Engineer: The target is an aminoglycoside phosphotransferase domain-containing protein from Legionella.

Target sequence: MQFAEKSLNHPTVIDCLGNELTAKIKQHFNALAKFFPNENESHLVHADFDPANILVDKIADEWTITGVLDWEFAFSGSPLWDIANMLRYAHQMPSAFAASFIQGLSTQFVLPQDWEMTIYLLNLMSLLDCLTRSTKTTKPKQCADIITLINYFEEKINGGRL

Starting binder sequence: QPPSFANLRVDPGDPPIIFVEVPGYLVLFFPTDLTDEERKDLIDQLNEFVAKVKADGSSLTSDEIGDRLLDELDKIRDEFGSKVRTFSLRVR

Folding the sequences together gives this model.
């Protein structure tokens, strides 16, 4: 992936992660290239699928989704990009969040084999891009949070069997 | 003033879920791996935020409420990092 290589060569990323971890991630991206989304996918992808872009209203004393906003980054591609984004923090949330999301998704979409590895790789790639824009002098805990997430997803792809 | 102009509610559990409602926004906070002291600090900070929004009341525009919320979310991220995840949903 071209921008993943750009991110891994970025001075800020190398400074934050060190040469050894950066080289290991690059090696894993090359070795696991088959798990990246198929170029033939032509589904509508929101590309910024985040709770902040979801409208809700309290209807009959229940919270109801009423809209999805901010389609300005939408493109034609793999829906796994939106799934990766929605599940990025799932390990830090109640387990019912991911389970309910996947259950709802499965009624409309057949998840490909090894989809979990794909979303780990996509999240790792997105987080590396986020790290290139980090300001660790003014937002050190935010930067540390991105690094913590990068280590989490690297561990998941290295462990292979979660 | 509407009775629920701004409020905080905690759903018990492990982890608990903290709900903050202000005009235009529903925010969910998912604390993980917090000590009892850290959880108390988070809830105290969020109660102070809610109290300030209540005190200013209907004199706040939607944009002003949004700006205050973004500032508060930045402070929580700076203080707690990955120990507190947040979902902000827009309310119509």
């Amino acid at each position: 992936m071209q921008f993943a290589e750009k991110s891994l060569n970025h001075p800020t990323v190398i400074d934050c992660l060190g040469n050894e971890l950066t080289a290991k991630i690059k090696q894993h991206f090359n070795a696991l290239a088959k798990f990246f989304p198929n170029e033939n996918e032509s589904h509508l992808v929101h590309a910024d699928f985040d709770p902040a872009n979801i409208l809700v209203d309290k209807i009959a004393d229940e919270w109801t989704i009423t809209g999805v906003l901010d389609w300005e980054f939408a493109f034609s591609g793999s829906p796994l990009w939106d799934i990766a984004n929605m599940l990025r923090y799932a390990h830090q949330m109640p387990s019912a969040f991911a389970a309910s999301f996947i259950q709802g998704l499965s009624t409309q979409f057949v998840l490909p084999q090894d989809w979990e590895m794909t979303i780990y790789l996509l999240n790792l790639m997105s987080l590396l891009d986020c790290l290139t824009r980090s300001t660790k002098t003014t937002k050190p805990k935010q930067c540390a949070d991105i690094i913590t997430l990068i280590n989490y997803f690297e561990e998941k792809i290295n462990g292979g069997r979660l | 003033q509407p009775p629920s102009f701004a409020n905080l509610r905690v759903d018990p559990g492990d982890p608990p879920i903290i709900f903050v409602e202000v005009p235009g926004y529903l925010v969910l906070f998912f604390p993980t791996d917090l000590t009892d002291e850290e959880r108390k600090d988070l809830i105290d900070q969020l109660n102070e935020f809610v109290a300030k929004v209540k005190a200013d009341g209907s004199s706040l525009t939607s944009d002003e409420i949004g700006d205050r919320l973004l500032d508060e979310l930045d402070k929580i991220r700076d203080e707690f990092g990955s120990k507190v995840r947040t979902f902000s949903l827009r309310v119509r």

Every structure and every binding outcome we discuss is computed by a model; none is a laboratory measurement. The first swap is Arg92Tyr, made on the starting design, which serves as the template. What does Arg92 do there?

Analyst: Arg92 is the binder's last residue, in the loop after its fourth strand. Its backbone hydrogen-bonds with the backbone of the target's Val56. With Tyr92, predicted affinity is lower, so the template stays as it is. The model no longer settles on a reliable placement for this residue, so there are no new contacts to read. One possible reason is charge: Val56 is followed by acidic Asp57, and tyrosine has no positive charge to offer it.

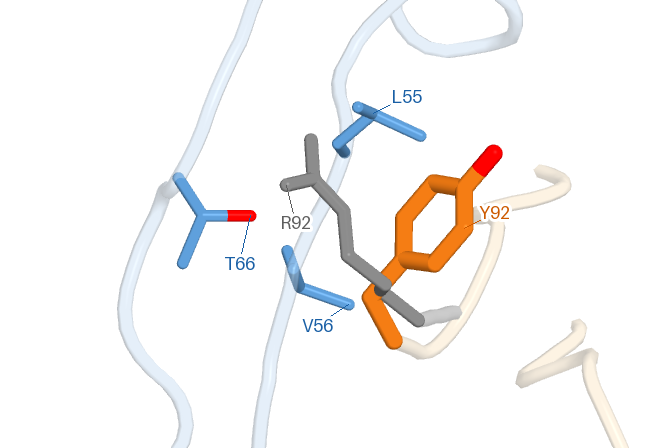
Close-up of Arg92Tyr, with the old side chain in gray, the new one in orange and the target's Leu55, Val56 and Thr66 in blue. Each close-up shows one of several predicted models, with close polar atoms joined by dashes; some don't hold up in repeat predictions, and the text doesn't count them.

Engineer: Next is Arg90Glu, two residues back on the same strand. What would glutamate replace?

Analyst: A well-connected residue. The binder's Arg90 pairs through its backbone with the target's Ile54 and Val56, while its side chain hydrogen-bonds to the backbone of Ala52, lies against Leu69 and forms a salt bridge with Asp70. The swap is disfavored by the calculation, and the template is unchanged. No dependable interface is modelled around Glu90. The likely problem is charge reversal, since glutamate would face Asp70 with a like charge.

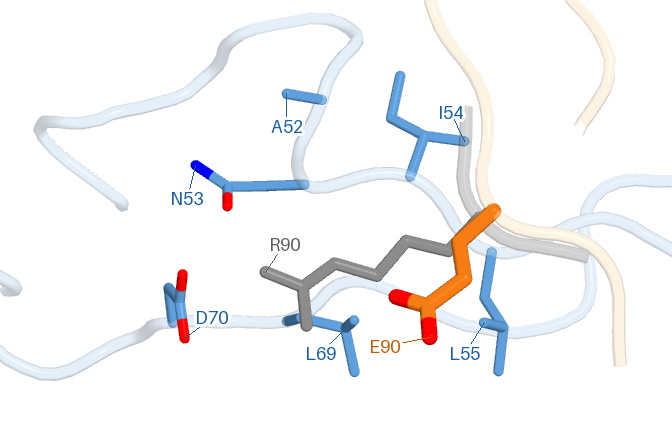
Close-up of Arg90Glu, with the target's Ala52, Asn53, Ile54, Leu55, Leu69 and Asp70.

Engineer: Now Ile17Thr, on the binder's second strand. A greasy side chain gives way to a smaller, more polar one.

Analyst: In the template, Ile17 rests against the target's Pro94. The design with Thr17 ranks higher, and it becomes the new template. Thr17 itself makes only marginal contact with Pro94. The changes are next door: the binder's Pro15 now meets Met93, and Phe87 trades contact with Phe97 for contact with Tyr89. Those shifts may account for the gain, but the contacts don't prove it. What they do suggest is that isoleucine's hold on Pro94 is dispensable.

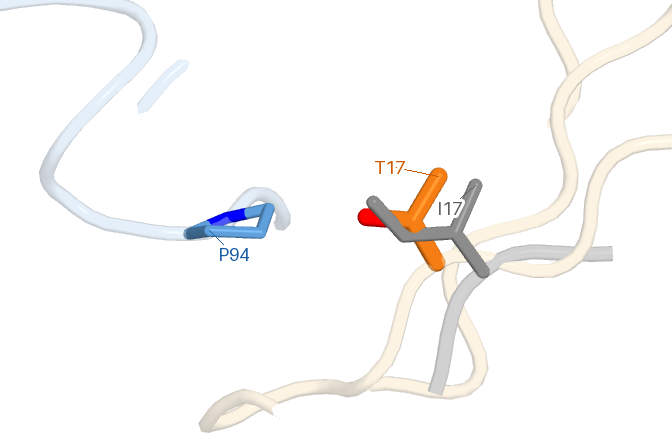
Close-up of Ile17Thr, with the target's Pro94.

Engineer: On that template, Leu26Tyr comes next. Could an aromatic ring suit this spot on the third strand?

Analyst: Leu26 sits against Val56 and Trp63 of the target, a nonpolar pairing. Tyr26 is predicted to be badly damaging, and the template holds. The model gives no trustworthy arrangement for the new residue. Size is a plausible cause, as tyrosine is bulkier than leucine and also brings a hydroxyl group to a greasy contact.

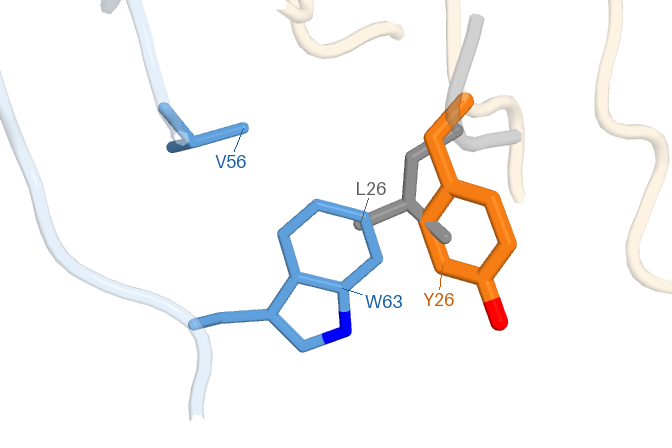
Close-up of Leu26Tyr, with the target's Val56 and Trp63.

Engineer: Then Arg85Ile, on the fourth strand. What is at stake?

Analyst: Arg85 lies along the target's Tyr89 and Gln92, hydrogen-bonds to Gln92 and forms a salt bridge with Asp145. The isoleucine design ranks lower and is not carried forward. Ile85 still touches Tyr89 and Gln92, but the hydrogen bond and salt bridge are gone. The backbone of the binder's Ser82 picks up hydrogen bonds to Gln92 and Asp145, apparently without making up the difference. The simplest inference is that losing a positive charge beside Asp145 costs more than a greasy side chain returns.

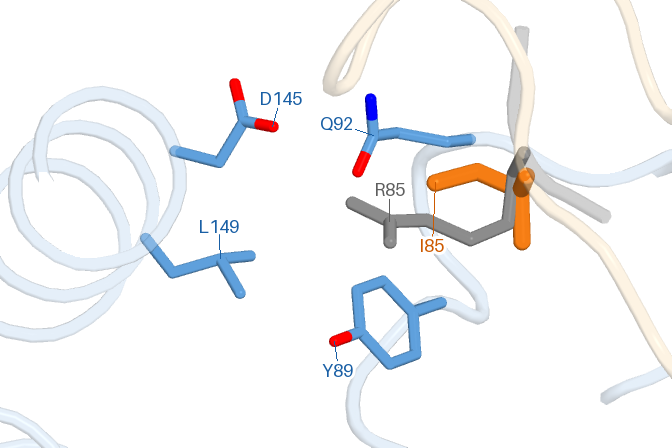
Close-up of Arg85Ile, with the target's Tyr89, Gln92, Asp145 and Leu149.

Engineer: Back to position 90, this time with Arg90Met. That removes the charge without reversing it.

Analyst: In the current template, the steady contact listed for Arg90 is its backbone pairing with Val56. Met90 keeps that pairing, yet predicted affinity is lower, and the template stays put. The contacts alone don't explain the drop. Methionine's lack of positive charge near Asp70 is a reasonable suspect, and it would fit the glutamate result too.

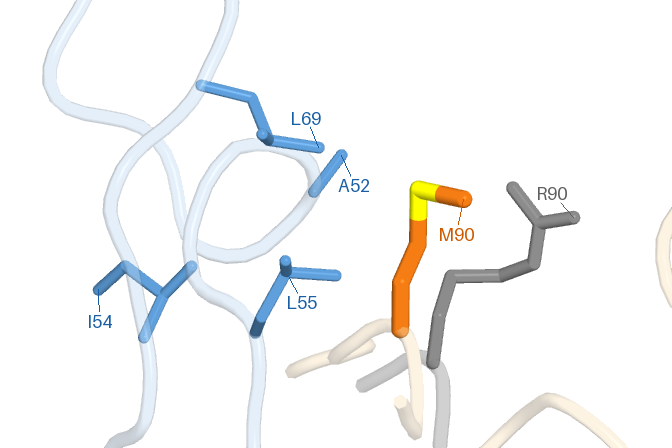
Close-up of Arg90Met, with the target's Ala52, Ile54, Leu55 and Leu69.

Engineer: The next design pairs two swaps, Phe30Trp + Leu89Gln.

Analyst: Phe30, on the third strand, leans on the target's Met93 and Pro94. Leu89, on the fourth, lies against Pro51, Ile54 and Val56. Together the swaps are strongly disfavored by the calculation, so neither is kept. No reliable interface is modelled for either new residue. Glutamine's polarity looks ill-matched to Leu89's nonpolar neighbors, but the pair was tried only as a pair, so the blame can't be divided.

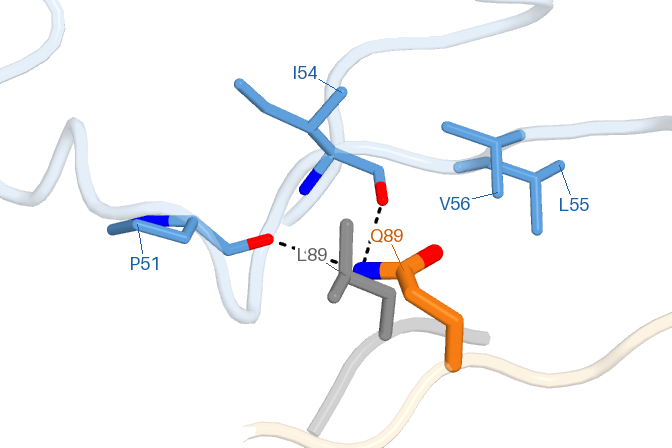
Close-up of Leu89Gln, with the target's Pro51, Ile54, Leu55 and Val56.

Engineer: What about Glu21Trp, on the second strand? It would put a large ring near Trp63.

Analyst: Glu21 already touches Trp63, and it also forms a salt bridge with the target's Lys58. With Trp21, predicted affinity is much lower, and the template is retained. The model finds no settled position for the new side chain. Tryptophan carries no negative charge for Lys58, which is a likely part of the loss.

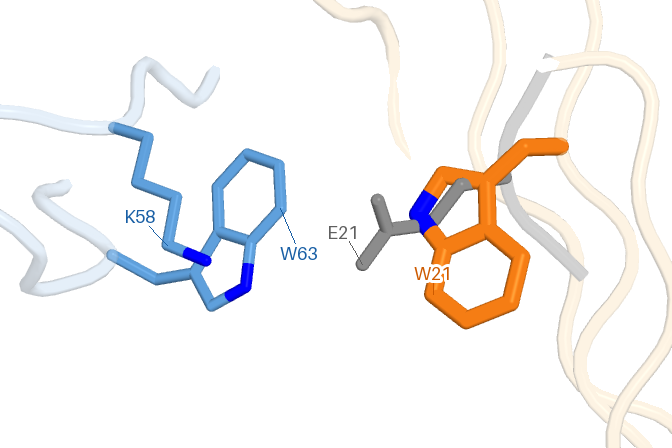
Close-up of Glu21Trp, with the target's Lys58 and Trp63.

Engineer: Another pair: Thr32Arg + Ser82Asn, both in binder loops.

Analyst: Thr32 rests on the target's Gln92, while Ser82 only grazes Gln92, Asp145 and Thr148. The combination is predicted to be advantageous, and both swaps enter the template. Arg32 keeps the contact with Gln92, and Asn82 now sits firmly against Asp145. Longer polar side chains seem to suit these polar neighbors, though the result doesn't say which swap matters more.

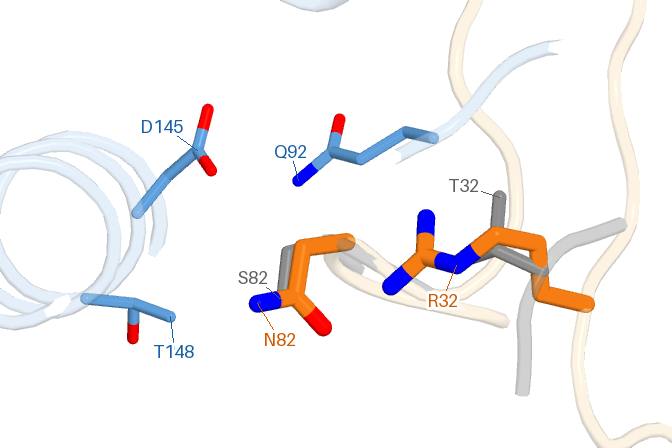
Close-up of Ser82Asn and Thr32Arg, with the target's Gln92, Asp145 and Thr148.

Engineer: From there, Arg77Trp + Ser88Arg. One loses a positive charge on the second helix and the other adds one on the fourth strand.

Analyst: Arg77 has only a glancing contact with the target's Lys141. Ser88 pairs through its backbone with Ala52. This design ranks higher, and both swaps join the template. Trp77 now lies against Lys141 and Asp145, and Asn82 gains a hydrogen bond to Asp145. At the other end, Arg88 makes only slight contact with Ala52, and Arg90 loses its backbone pairing with Ile54. Trp77's broader surface is the likelier source of the gain, but the two swaps are not separated.

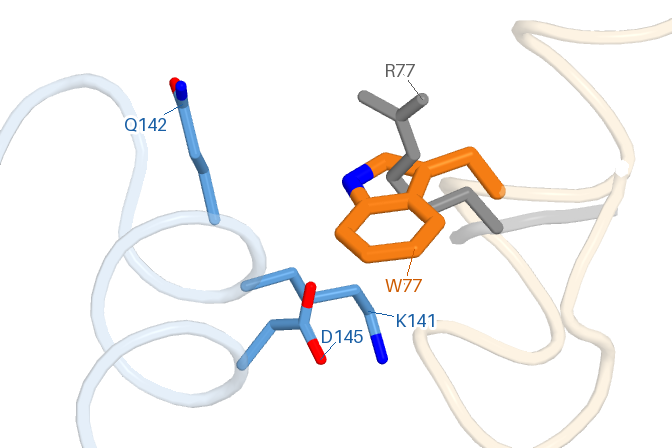
Close-up of Arg77Trp, with the target's Lys141, Gln142 and Asp145.

Engineer: Now Arg39Leu + Phe87Met. Does either touch the target?

Analyst: Arg39, on the first helix, has no steady contact with it. Phe87, on the fourth strand, lies against Pro51, Tyr89 and Met93. The pair ranks lower, so the template is not updated. Leu39 also stays clear of the target. Met87 keeps Pro51 and Met93 but swaps Tyr89 for Phe97, and Pro15 loses its contacts with Gln92, Met93 and Pro94. Some backbone pairing returns near Ala52 and Ile54, evidently not enough to compensate. Losing an aromatic ring beside Tyr89 may hurt, though Arg39Leu can't be ruled out as a contributor.

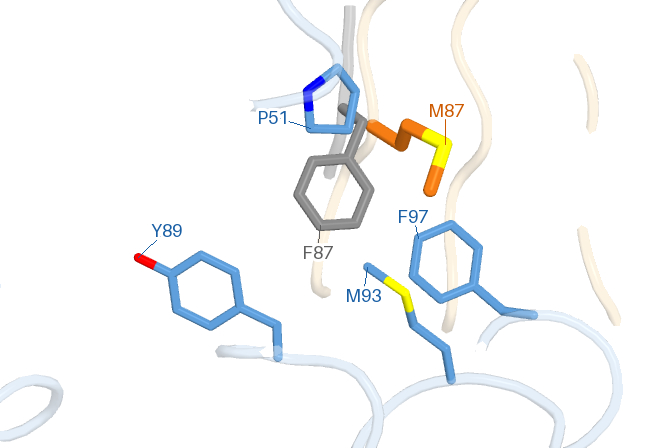
Close-up of Phe87Met, with the target's Pro51, Tyr89, Met93 and Phe97.

Engineer: Both strand-end arginines change in the next one: Arg90Ile + Arg92Trp.

Analyst: In this template, Arg90 pairs with Val56 through its backbone and rests on Leu69. Arg92 also pairs with Val56, and its side chain forms a salt bridge with Asp57. The double swap is predicted to be damaging, and the template keeps its arginines. Both new residues hold the Val56 pairing and reach Leu55, and the backbone of Trp92 adds a hydrogen bond to Thr66. The salt bridge to Asp57 disappears, however. Lost charge is again the plainest reading, without assigning shares to the two positions.

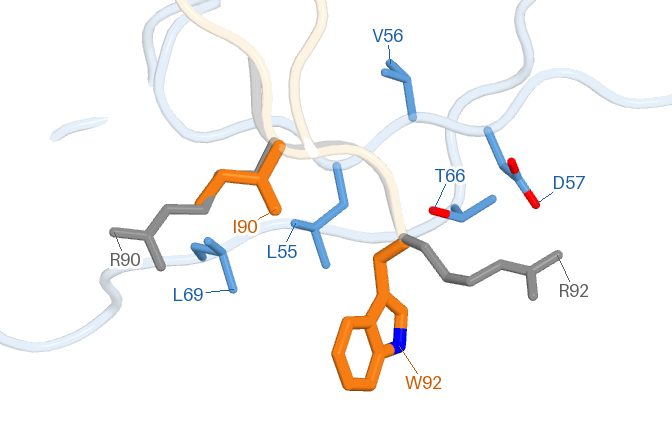
Close-up of Arg92Trp and Arg90Ile, with the target's Leu55, Val56, Asp57, Thr66 and Leu69.

Engineer: Ser58Asp + Leu73Ile is next, one swap on each helix.

Analyst: Neither Ser58 nor Leu73 has a steady contact with the target. Predicted affinity is essentially unchanged: the pair is tolerated, but it is not carried forward. Asp58 and Ile73 make no steady contact either. A salt bridge between the binder's Arg90 and the target's Asp70 appears in this model, without a visible benefit. Distance from the interface probably explains the flat result.

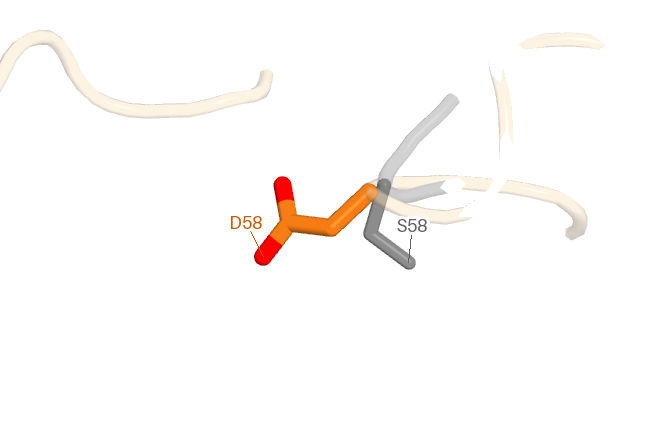
Close-up of Ser58Asp, where no target residue is close enough to be drawn.

Engineer: Then Leu26Asp + Trp77Val, which revisits two positions.

Analyst: Leu26 touches Val56 and Trp63, and Trp77 covers Lys141 and Asp145. This design ranks far lower, and the template is kept. The model offers no dependable contacts for Asp26 or Val77. A charged aspartate is a poor match for the nonpolar surface that Leu26 meets, and valine is much smaller than tryptophan, but the separate costs are unknown.

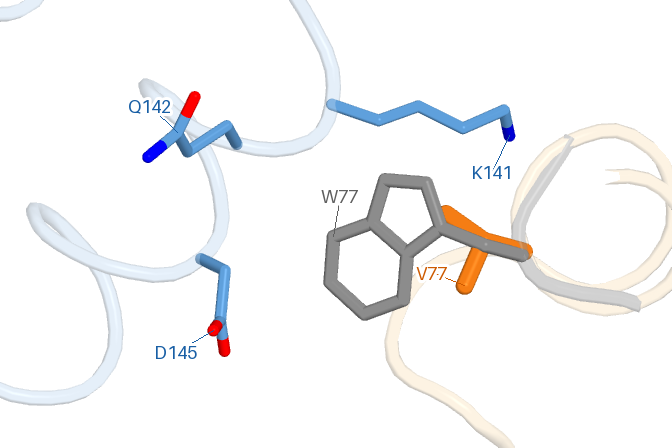
Close-up of Trp77Val, laid onto the earlier design's pose, with the target's Lys141, Gln142 and Asp145.

Engineer: And Glu21Val + Phe30Leu?

Analyst: Glu21 has its salt bridge with Lys58 and its contact with Trp63; Phe30 sits on Met93 and Pro94. Together the swaps are heavily disfavored, and the template stands. Val21 still touches Trp63, and Leu30 still touches Met93 and Pro94. Arg90 even regains links to Ala52 and Ile54. What vanishes is the salt bridge to Lys58, a likely reason, though the smaller, non-aromatic Leu30 may contribute.

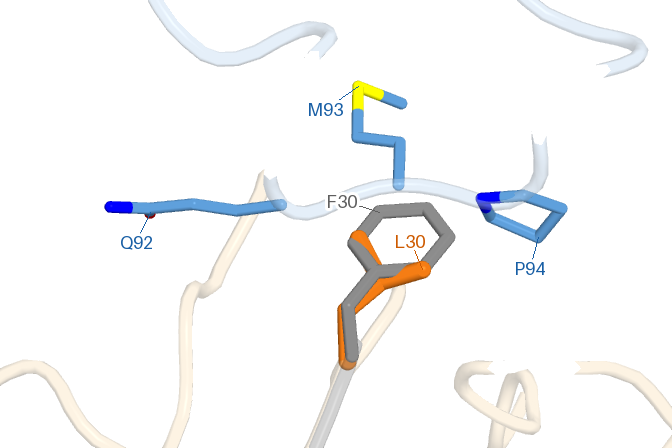
Close-up of Phe30Leu, with the target's Gln92, Met93 and Pro94.

Engineer: So which design ends up best?

Analyst: The template carrying Ile17Thr, Thr32Arg, Ser82Asn, Arg77Trp and Ser88Arg. Its predicted affinity is far higher than the starting design's, and its interface is modelled with confidence.

Final binder sequence: QPPSFANLRVDPGDPPTIFVEVPGYLVLFFPRDLTDEERKDLIDQLNEFVAKVKADGSSLTSDEIGDRLLDELDKIWDEFGNKVRTFRLRVR

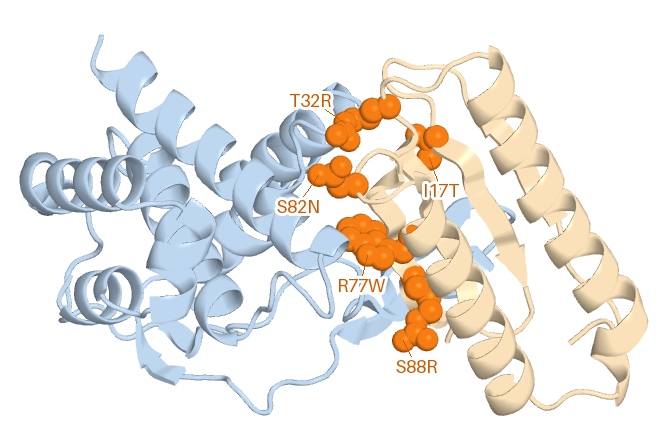
The whole final complex, with the target in pale blue, the binder in pale orange and the side chains that differ from the start as orange spheres.

Engineer: What does this target want from a binder?

Analyst: The predictions favor charge matched to charge around a greasy center. Position 21 wants a negative side chain for the target's Lys58; both replacements lacking that charge rank far lower, one of them alongside Phe30Leu. Position 85 wants arginine for Asp145 and Gln92. Positions 90 and 92 also favor arginine, near Asp70 and Asp57, and every replacement tried there ranks lower.

In the center, position 26 favors leucine against Val56 and Trp63; tyrosine alone fails in the calculation, as does aspartate in a pair. Phenylalanine at 30 and 87 and leucine at 89 look worth keeping against the nonpolar patches around Met93, Pro94, Pro51 and Val56, but those positions were tested only in pairs.

At the edge near Asp145, tryptophan at 77 and asparagine at 82 appear helpful, as does arginine at 32 beside Gln92, again with shared credit. Position 17 can give up its greasy side chain. The things to avoid are negative charge near Asp70, lost charge opposite Lys58 or Asp145, and bulk or charge in place of Leu26.